User: The target is a putative zinc-binding protein from Colwelliaceae.

Target sequence: MKNNKPLVFSCSGCSHLATMANDIALTLDSDGIAEMSCISWLMAASDEKIKAKCLGRKVILIEGCGDSCSQDCLIKAGVNIDAHFNISDLGFIARSASDGSLQENSIAMAHVYAELSRLGLSTT

Starting antibody Fv, numbered sequentially along each chain: VH: QVQLQQSGAELMNPGASVKISCKSTGYSINDTPFEWVKQRPGHGLEWMGEIMLMFGYTNHNEKFKGKAIFTADASSNTAYMELSSLTSEDSAVYYCARVINEDGKPKFYWGQGTLVTVSA VL: DVLMTQTPLSLPVSLGDQASISCRSSQTFKKSNRSYLLEWYLQKPGQSPKLLIYKVSTRFSGVPDRVSGSGSGTDFTLKISRVEAEDLGVYYCFQTYVLRGTFGGGTKLEIK

A model of the two together, with the target as the first chain:
Amino acid sequence: MKNNKPLVFSCSGCSHLATMANDIALTLDSDGIAEMSCISWLMAASDEKIKAKCLGRKVILIEGCGDSCSQDCLIKAGVNIDAHFNISDLGFIARSASDGSLQENSIAMAHVYAELSRLGLSTT
Amino acid sequence: QVQLQQSGAELMNPGASVKISCKSTGYSINDTPFEWVKQRPGHGLEWMGEIMLMFGYTNHNEKFKGKAIFTADASSNTAYMELSSLTSEDSAVYYCARVINEDGKPKFYWGQGTLVTVSA
Amino acid sequence: DVLMTQTPLSLPVSLGDQASISCRSSQTFKKSNRSYLLEWYLQKPGQSPKLLIYKVSTRFSGVPDRVSGSGSGTDFTLKISRVEAEDLGVYYCFQTYVLRGTFGGGTKLEIK
């Protein structure tokens, strides 16, 4: 009962946008808003395991690029995605992971937190 | 239980500055944005921008960059908007608003509005 | 910035009529498997706006089921199946999908 937090999945890529997506997912977990599931688990798990893990849970997906492999895995397993964020939609240009910006990271964090509130997916 | 209480009406001279407050009770200001909305008499609603203290984040409608400054004070649970170089175009009601998630549903809260009148 | 165009600007009705208000965006909101962050507000004279609909079609608590929202892509619609006196006022659509929020220009629902 008390563990009704949303599940959050992030992008598996290596760009700084993928790193930002992963950082946001970790922050949501650390703040108790969501439970982060391992990216490597999602890519390796069977459709049946993915569906079982998501059963009865809200699902948040945060991706860092135009690639949709995490989305495709969830859809293939028949999982509804309750909130889907792609960090590239914020107008950031994809660069190497070492080129990350604290300012870009702060903007992306605030955007995700604000939209989750409007979607009713942040814990209070 | 959550309430947004705004400061009272202001009558201002052209060229002056005014600071409007929006005190939130019943819920911390840190983890959701405070939205600011302008409405001139006889006109529609206009989104001005937002502040989220948790990430040191502000965002402006481009029209209001250089006109409005958003700040917040976590200890008093109050958000502020300062308008500078006032003109008659700034005469309006200004609203603060926020969205808080309660039991898996968003709750939308609006302040009562603050009338700013800039004398001709 | 996303522009939101509301039509009509004024909608005179008789009580009991159906009312339909359109909101069109300058950018497509369509994302695969994603919620649209489009809301509808009602503002009565001298009052703060009140939320009616969020996520395009989800009614806020206390909003009667005669009020409904629909749409996708660039076109969104608010409908009131049987207008009552409490429905009169100015309706606004609002989007926050692309980082910065934008209101439509408003539609005044009024009695003929």
């Amino acid at each position: 009962m008390k563990n009704n937090k949303p599940l959050v999945f992030s992008c598996s890529g290596c760009s700084h946008l993928a790193t930002m997506a992963n950082d946001i997912a970790l922050t949501l977990d650390s703040d108790g808003i969501a439970e982060m599931s391992c990216i490597s688990w999602l890519m390796a798990a069977s459709d049946e395991k993915i569906k079982a893990k998501c059963l009865g849970r809200k699902v948040i997906l945060i991706e860092g690029c135009g690639d949709s492999c995490s989305q495709d895995c969830l859809i293939k397993a028949g999982v509804n995605i309750d909130a889907h964020f792609n960090i590239s939609d914020l107008g950031f240009i994809a660069r190497s992971a070492s080129d990350g910006s604290l300012q870009e990271n702060s903007i992306a964090m605030a955007h995700v937190y604000a939209e989750l509130s409007r979607l009713g997916l942040s814990t209070t | 239980q959550v309430q947004l209480q705004q400061s009272g009406a202001e009558l201002m001279n052209p060229g002056a500055s005014v600071k409007i407050s929006c005190k939130s009770t019943g819920y911390s200001i840190n983890d959701t944005p405070f939205e600011w909305v302008k409405q001139r008499p006889g006109h529609g609603l206009e989104w001005m921008g937002e502040i989220m203290l948790m990430f040191g984040y502000t965002n402006h409608n481009e029209k209001f960059k250089g006109k409005a400054i958003f700040t917040a004070d976590a200890s008093s649970n109050t958000a502020y908007m300062e308008l500078s170089s006032l003109t008659s175009e700034d005469s309006a009601v200004y609203y603060c608003a926020r969205v808080i998630n309660e039991d898996g549903k968003p709750k939308f809260y609006w302040g009562q509005g603050t009338l700013v009148t800039v004398s001709a | 910035d996303v522009l939101m165009t509301q039509t009509p600007l004024s909608l005179p009705v008789s009580l009991g009529d159906q009312a339909s208000i359109s909101c069109r965006s300058s950018q497509t909101f369509k994302k695969s498997n994603r919620s649209y962050l489009l809301e509808w507000y009602l503002q009565k004279p001298g009052q703060s706006p009140k939320l009616l609909i969020y996520k395009v079609s989800t009614r806020f608590s206390g909003v009667p089921d005669r009020v409904s929202g629909s749409g996708s892509g660039t076109d969104f619609t608010l409908k009131i199946s049987r207008v009552e006196a409490e429905d009169l006022g100015v309706y606004y659509c609002f989007q926050t999908y692309v980082l910065r929020g934008t209101f439509g220009g408003g539609t005044k629902l009024e009695i003929k």

All structures and outcomes here come from computation rather than laboratory measurement. What does heavy-chain E35→D/F55→L do?

Advisor: This mutant is predicted to bind far worse than the starting design. E35 in CDR-H1 forms a salt bridge with target R118, while F55 in CDR-H2 lies against target M109, A110 and Y113. Shortening the acid and removing the ring could each hurt, but the mutant has no reliable binding pose to inspect.

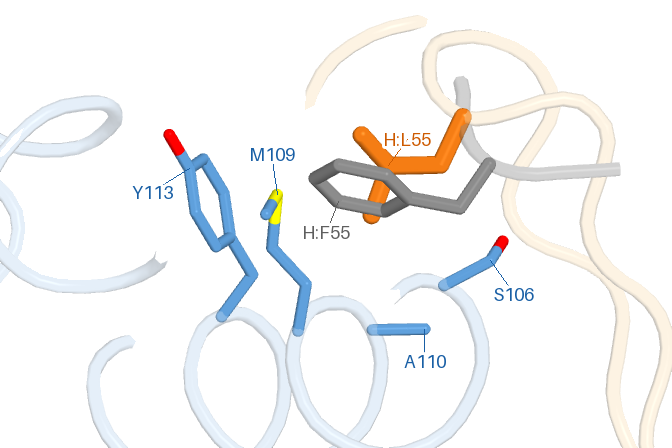
Heavy-chain F55→L beside target S106, M109, A110 and Y113, with the old side chain gray, the new one orange and the target blue. Throughout, dashed lines are the polar contacts of just the one model drawn; the discussion ignores those that don't recur across predictions.

User: What about heavy-chain V99→M/light-chain Y97→W?

Advisor: The pair is predicted to bind worse, so the starting design remains the incumbent. V99 in CDR-H3 rests against target S117 and R118, whereas Y97 in CDR-L3 only grazes the target. Larger side chains may crowd the site, though the mutant's placement is too uncertain to tell.

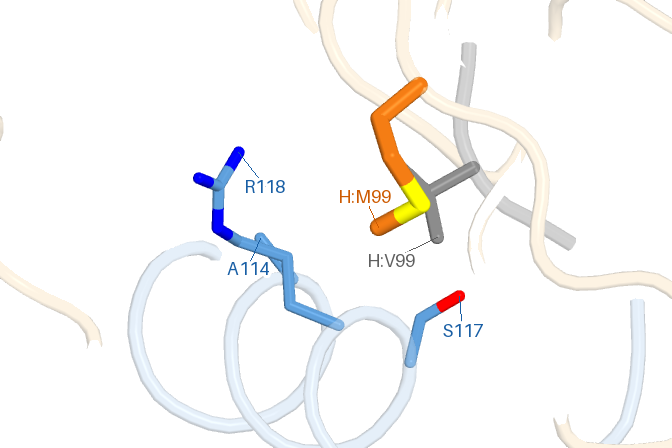
Heavy-chain V99→M near target A114, S117 and R118.

User: And light-chain K30→P/K31→G?

Advisor: It is predicted to bind better and becomes the incumbent. In CDR-L1, K30 has no lasting contact and K31 only brushes target D89; both replacements brush D89, and light-chain V98 gains contact with it. Rigid proline beside flexible glycine may reshape the loop favorably, but neither can take the credit alone.

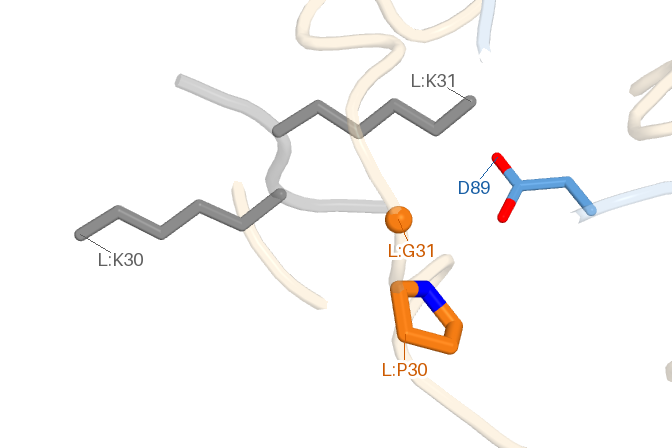
Light-chain K30→P/K31→G near target D89, with the old binder overlaid on the new pose.

User: How does light-chain S35→D fare?

Advisor: Predicted binding is essentially unchanged, so the incumbent stays. Neither serine nor aspartate at this CDR-L1 position holds a contact, which probably leaves the added charge little to do.

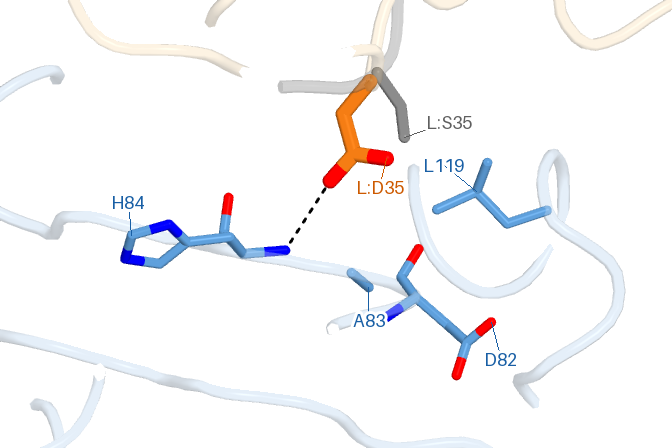
Light-chain S35→D with target D82, A83, H84 and L119.

User: What happens with heavy-chain F55→I?

Advisor: It is predicted to bind far worse, with no dependable pose. F55 covers target S106, M109, A110 and Y113, and its backbone hydrogen-bonds to S106. Isoleucine is also hydrophobic, so the flat ring's shape and reach probably matter, which would fit the earlier leucine mutant too.

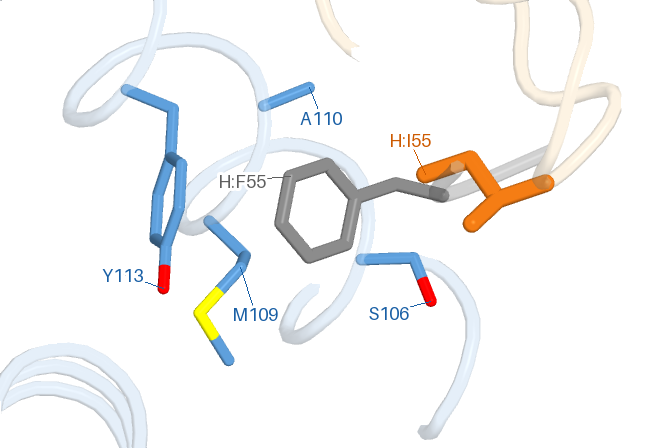
Heavy-chain F55→I against target S106, M109, A110 and Y113.

User: And heavy-chain P106→R/light-chain S35→K?

Advisor: The prediction is that it binds worse. P106 in CDR-H3 touches target R118 and G120; arginine keeps R118 and hydrogen-bonds to its backbone, but loses G120. Light-chain K35 stays unengaged. Light-chain N33 gains contacts, while heavy-chain V99 loses target S117 and R118, and light-chain V98 loses target D89. Proline may be holding CDR-H3 in a useful shape.

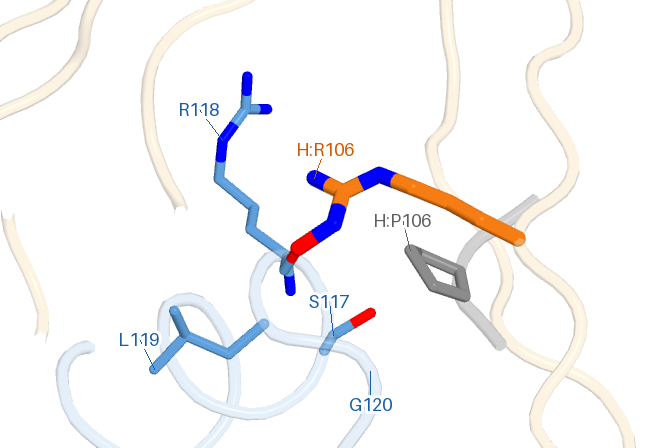
Heavy-chain P106→R near target S117, R118, L119 and G120.

User: What does heavy-chain M52→V do?

Advisor: This substitution is predicted to bind far worse. M52 in CDR-H2 spans target A110, Y113 and A114, but valine reaches only A110. Heavy-chain F55 also loses its hydrogen bond to target S106, and a new one from heavy-chain Y27 to target T124 apparently cannot compensate. Valine seems too short for this helix face.

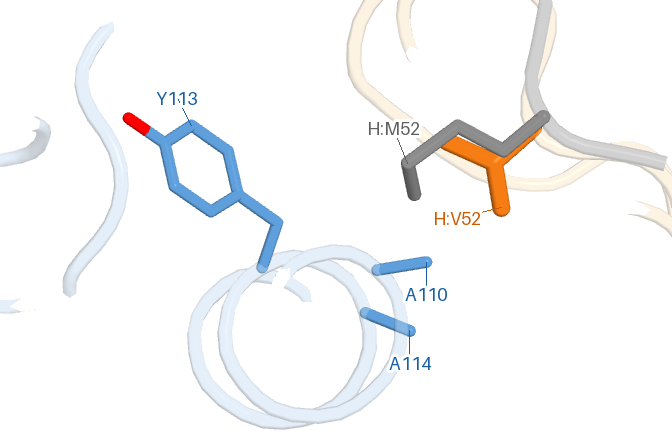
Heavy-chain M52→V facing target A110, Y113 and A114.

User: How about heavy-chain P106→V/light-chain L37→G?

Advisor: Binding is predicted to be far worse, and no pose can be trusted. The mutant gives up the proline against target R118 and G120, along with the CDR-L1 leucine against target E115 and L119. Looser loops and lost hydrophobic surface are both plausible causes.

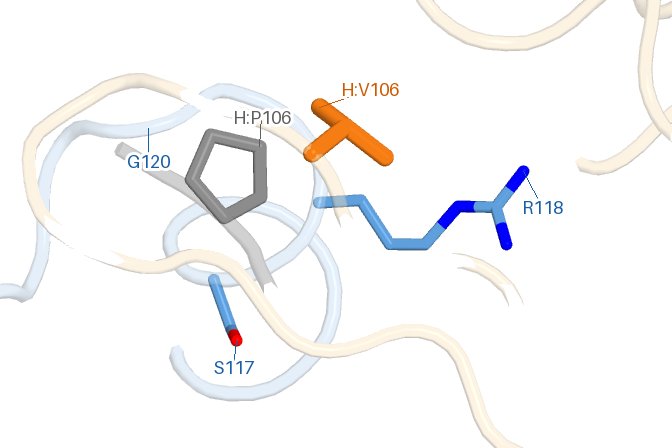
Heavy-chain P106→V near target S117, R118 and G120.

User: And light-chain N33→D/L99→E?

Advisor: This mutant is predicted to bind far worse. N33 in CDR-L1 has no stable contact in the incumbent, while L99 in CDR-L3 lies against target L90 and H111. Putting a charge on that partly hydrophobic patch may be costly, though without a reliable pose the cause stays uncertain.

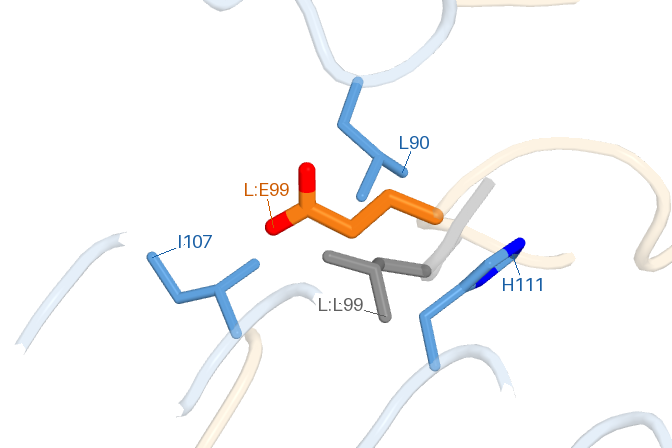
Light-chain L99→E near target L90, I107 and H111.

User: What of heavy-chain V99→Y/light-chain T96→D?

Advisor: Together they are predicted to bind worse. Heavy-chain Y99 hydrogen-bonds to the backbone of target R118 but gives up valine's contact with S117, and heavy-chain P106 loses target G120. In CDR-L3, T96 only skims target E115 and R118; aspartate forms a salt bridge with R118 but sits near the negative E115. Repulsion or crowding may outweigh the new bonds.

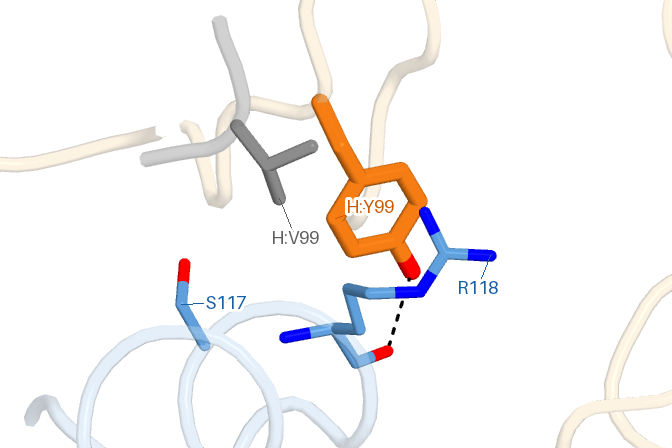
Heavy-chain V99→Y beside target S117 and R118.

User: What does heavy-chain N101→T do?

Advisor: It is predicted to bind better and takes over as the incumbent. This CDR-H3 threonine keeps asparagine's contacts with target G120 and S122, including the hydrogen bond to the S122 backbone, and adds one to the S117 backbone. Heavy-chain P106 gains target L119, although light-chain V98 loses target D89. A short hydroxyl side chain seems to suit the backbone exposed where the helix ends.

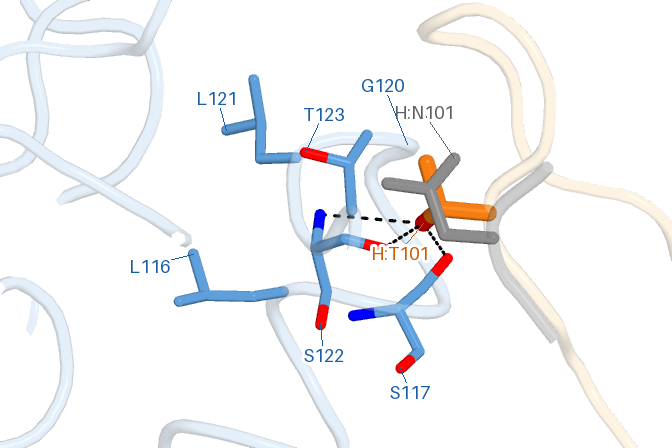
Heavy-chain N101→T among target L116, S117, G120, L121, S122 and T123.

User: And light-chain L37→I/Y97→D?

Advisor: It is predicted to bind about as well, and the incumbent stands. Isoleucine touches target L119 where leucine touches E115, perhaps an even trade. Aspartate drops Y97's faint contact with target D89, which apparently contributes little.

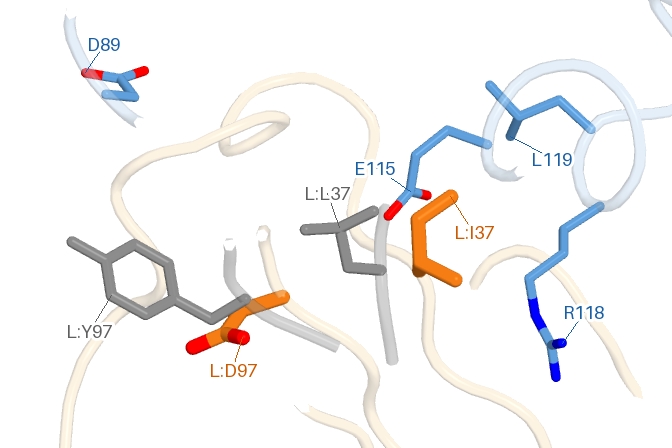
Light-chain L37→I/Y97→D with target D89, E115, R118 and L119.

User: How does light-chain S32→Q fare?

Advisor: Predicted binding hardly moves, so it is not kept. S32 in CDR-L1 touches target H84 and glutamine does not, suggesting that this contact is dispensable.

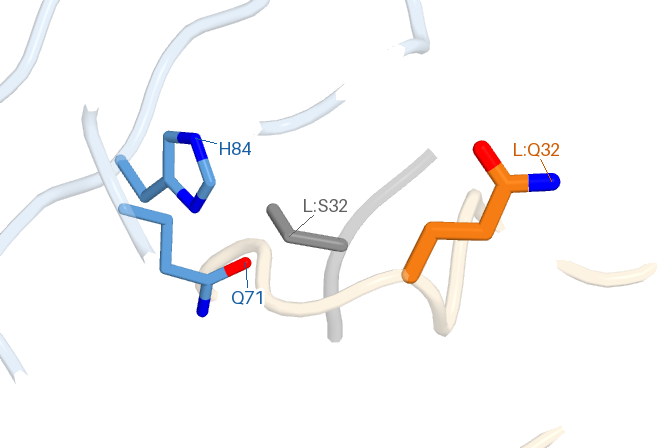
Light-chain S32→Q near target Q71 and H84.

User: What about light-chain G31→A/S32→T?

Advisor: No real change in binding is predicted, and the incumbent remains. G31's fleeting touch on target D89 and S32's contact with target H84 both disappear. This stretch of CDR-L1 seems to tolerate small changes.

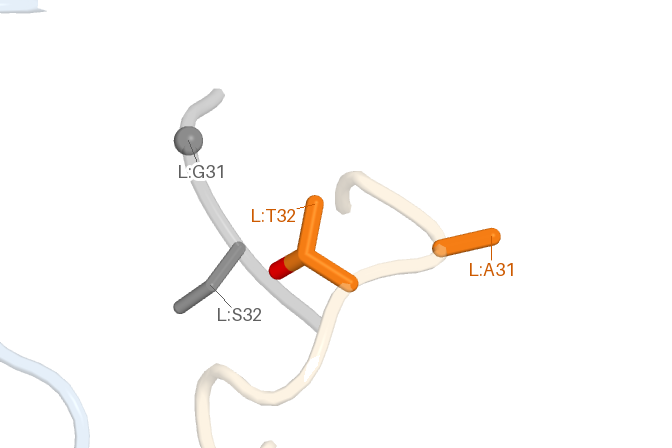
Light-chain G31→A/S32→T, with the old binder overlaid on the new pose and no target residue close enough to draw.

User: And heavy-chain M52→F/M54→R?

Advisor: The mutant is predicted to bind better, making it the incumbent. F52 covers target A110, Y113 and A114 as methionine does, with a broader, stiffer surface. R54, also in CDR-H2, keeps the contact with target Y113 and adds a salt bridge to target D31. Light-chain L99 loses target I107. The ring, the charge or both could explain the gain.

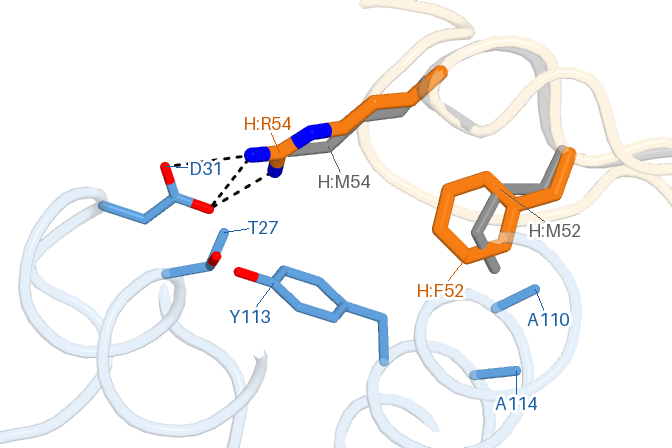
Heavy-chain M52→F/M54→R with target T27, D31, A110, Y113 and A114.

User: What happens with heavy-chain N30→S/light-chain Y36→N?

Advisor: Predicted binding stays level, and the pair is not carried forward. These CDR-H1 and CDR-L1 positions make no persistent target contact before or after, which likely explains their tolerance.

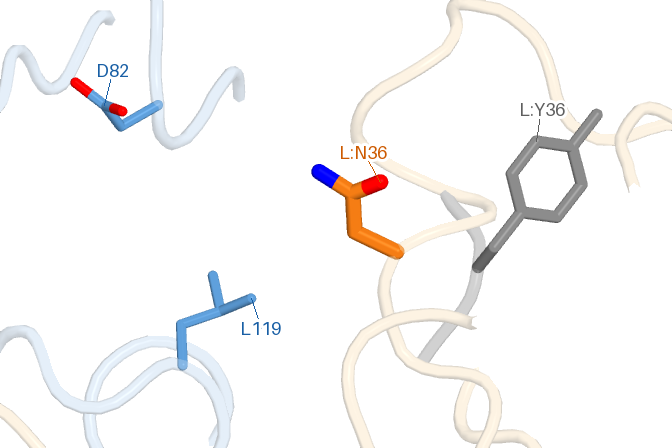
Light-chain Y36→N with target D82 and L119.

User: And light-chain N33→M/T96→K?

Advisor: It is predicted to bind worse, and the pose changes. In the incumbent, N33 hydrogen-bonds to the backbone of target I81 and T96 rests against target R118. In the mutant, M33 meets target D23 and N105, while K96 touches target L102 and hydrogen-bonds to target S106. Lysine may be repelled by R118, though losing asparagine's bond could also contribute.

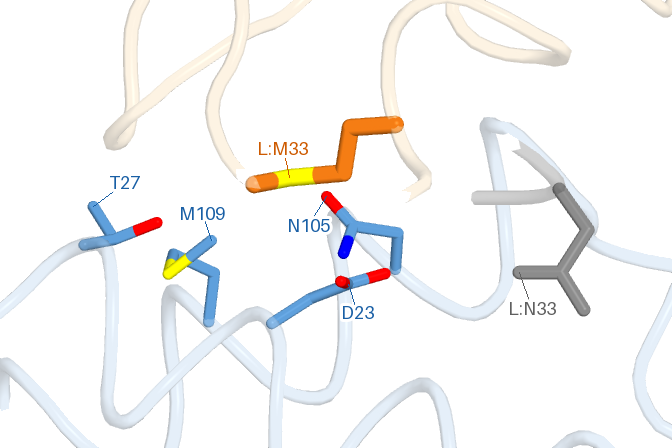
Light-chain N33→M with target D23, T27, N105 and M109, the old binder overlaid on the new pose.

User: Which design is best overall?

Advisor: The incumbent carrying light-chain K30→P/K31→G and heavy-chain M52→F/M54→R/N101→T. It is predicted to bind far better than the start, with a confidently modelled interface.

Its sequence: VH: QVQLQQSGAELMNPGASVKISCKSTGYSINDTPFEWVKQRPGHGLEWMGEIFLRFGYTNHNEKFKGKAIFTADASSNTAYMELSSLTSEDSAVYYCARVITEDGKPKFYWGQGTLVTVSA VL: DVLMTQTPLSLPVSLGDQASISCRSSQTFPGSNRSYLLEWYLQKPGQSPKLLIYKVSTRFSGVPDRVSGSGSGTDFTLKISRVEAEDLGVYYCFQTYVLRGTFGGGTKLEIK

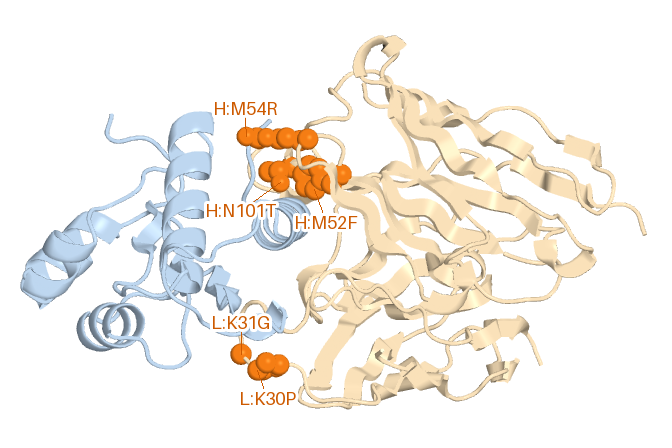
The final complex, with the target pale blue, the binder pale orange and the side chains that differ from the start as orange spheres.

User: What does this target want from a binder?

Advisor: The predictions favor large hydrophobic side chains over the helix face around target A110, Y113 and A114, supplied by heavy-chain F52 and F55, with heavy-chain R54 reaching target D31 alongside. Target R118 is held by the acids heavy-chain E35 and light-chain E39 and flanked by compact heavy-chain V99 and P106. Heavy-chain T101 offers a small polar group to the backbone at target S117 and S122.

Light-chain R34 pairs with target D89 and E115, though no mutant tests it. The models also favor keeping light-chain L37 and L99 hydrophobic, against target L119 and H111 respectively, while light-chain positions 32, 35 and 36 appear more forgiving.

They argue against valine at heavy-chain 52 and an aliphatic replacement for heavy-chain F55. Less firmly, since these substitutions come in pairs, they discourage enlarging heavy-chain V99, replacing heavy-chain P106, or putting a charge at light-chain 96 or 99.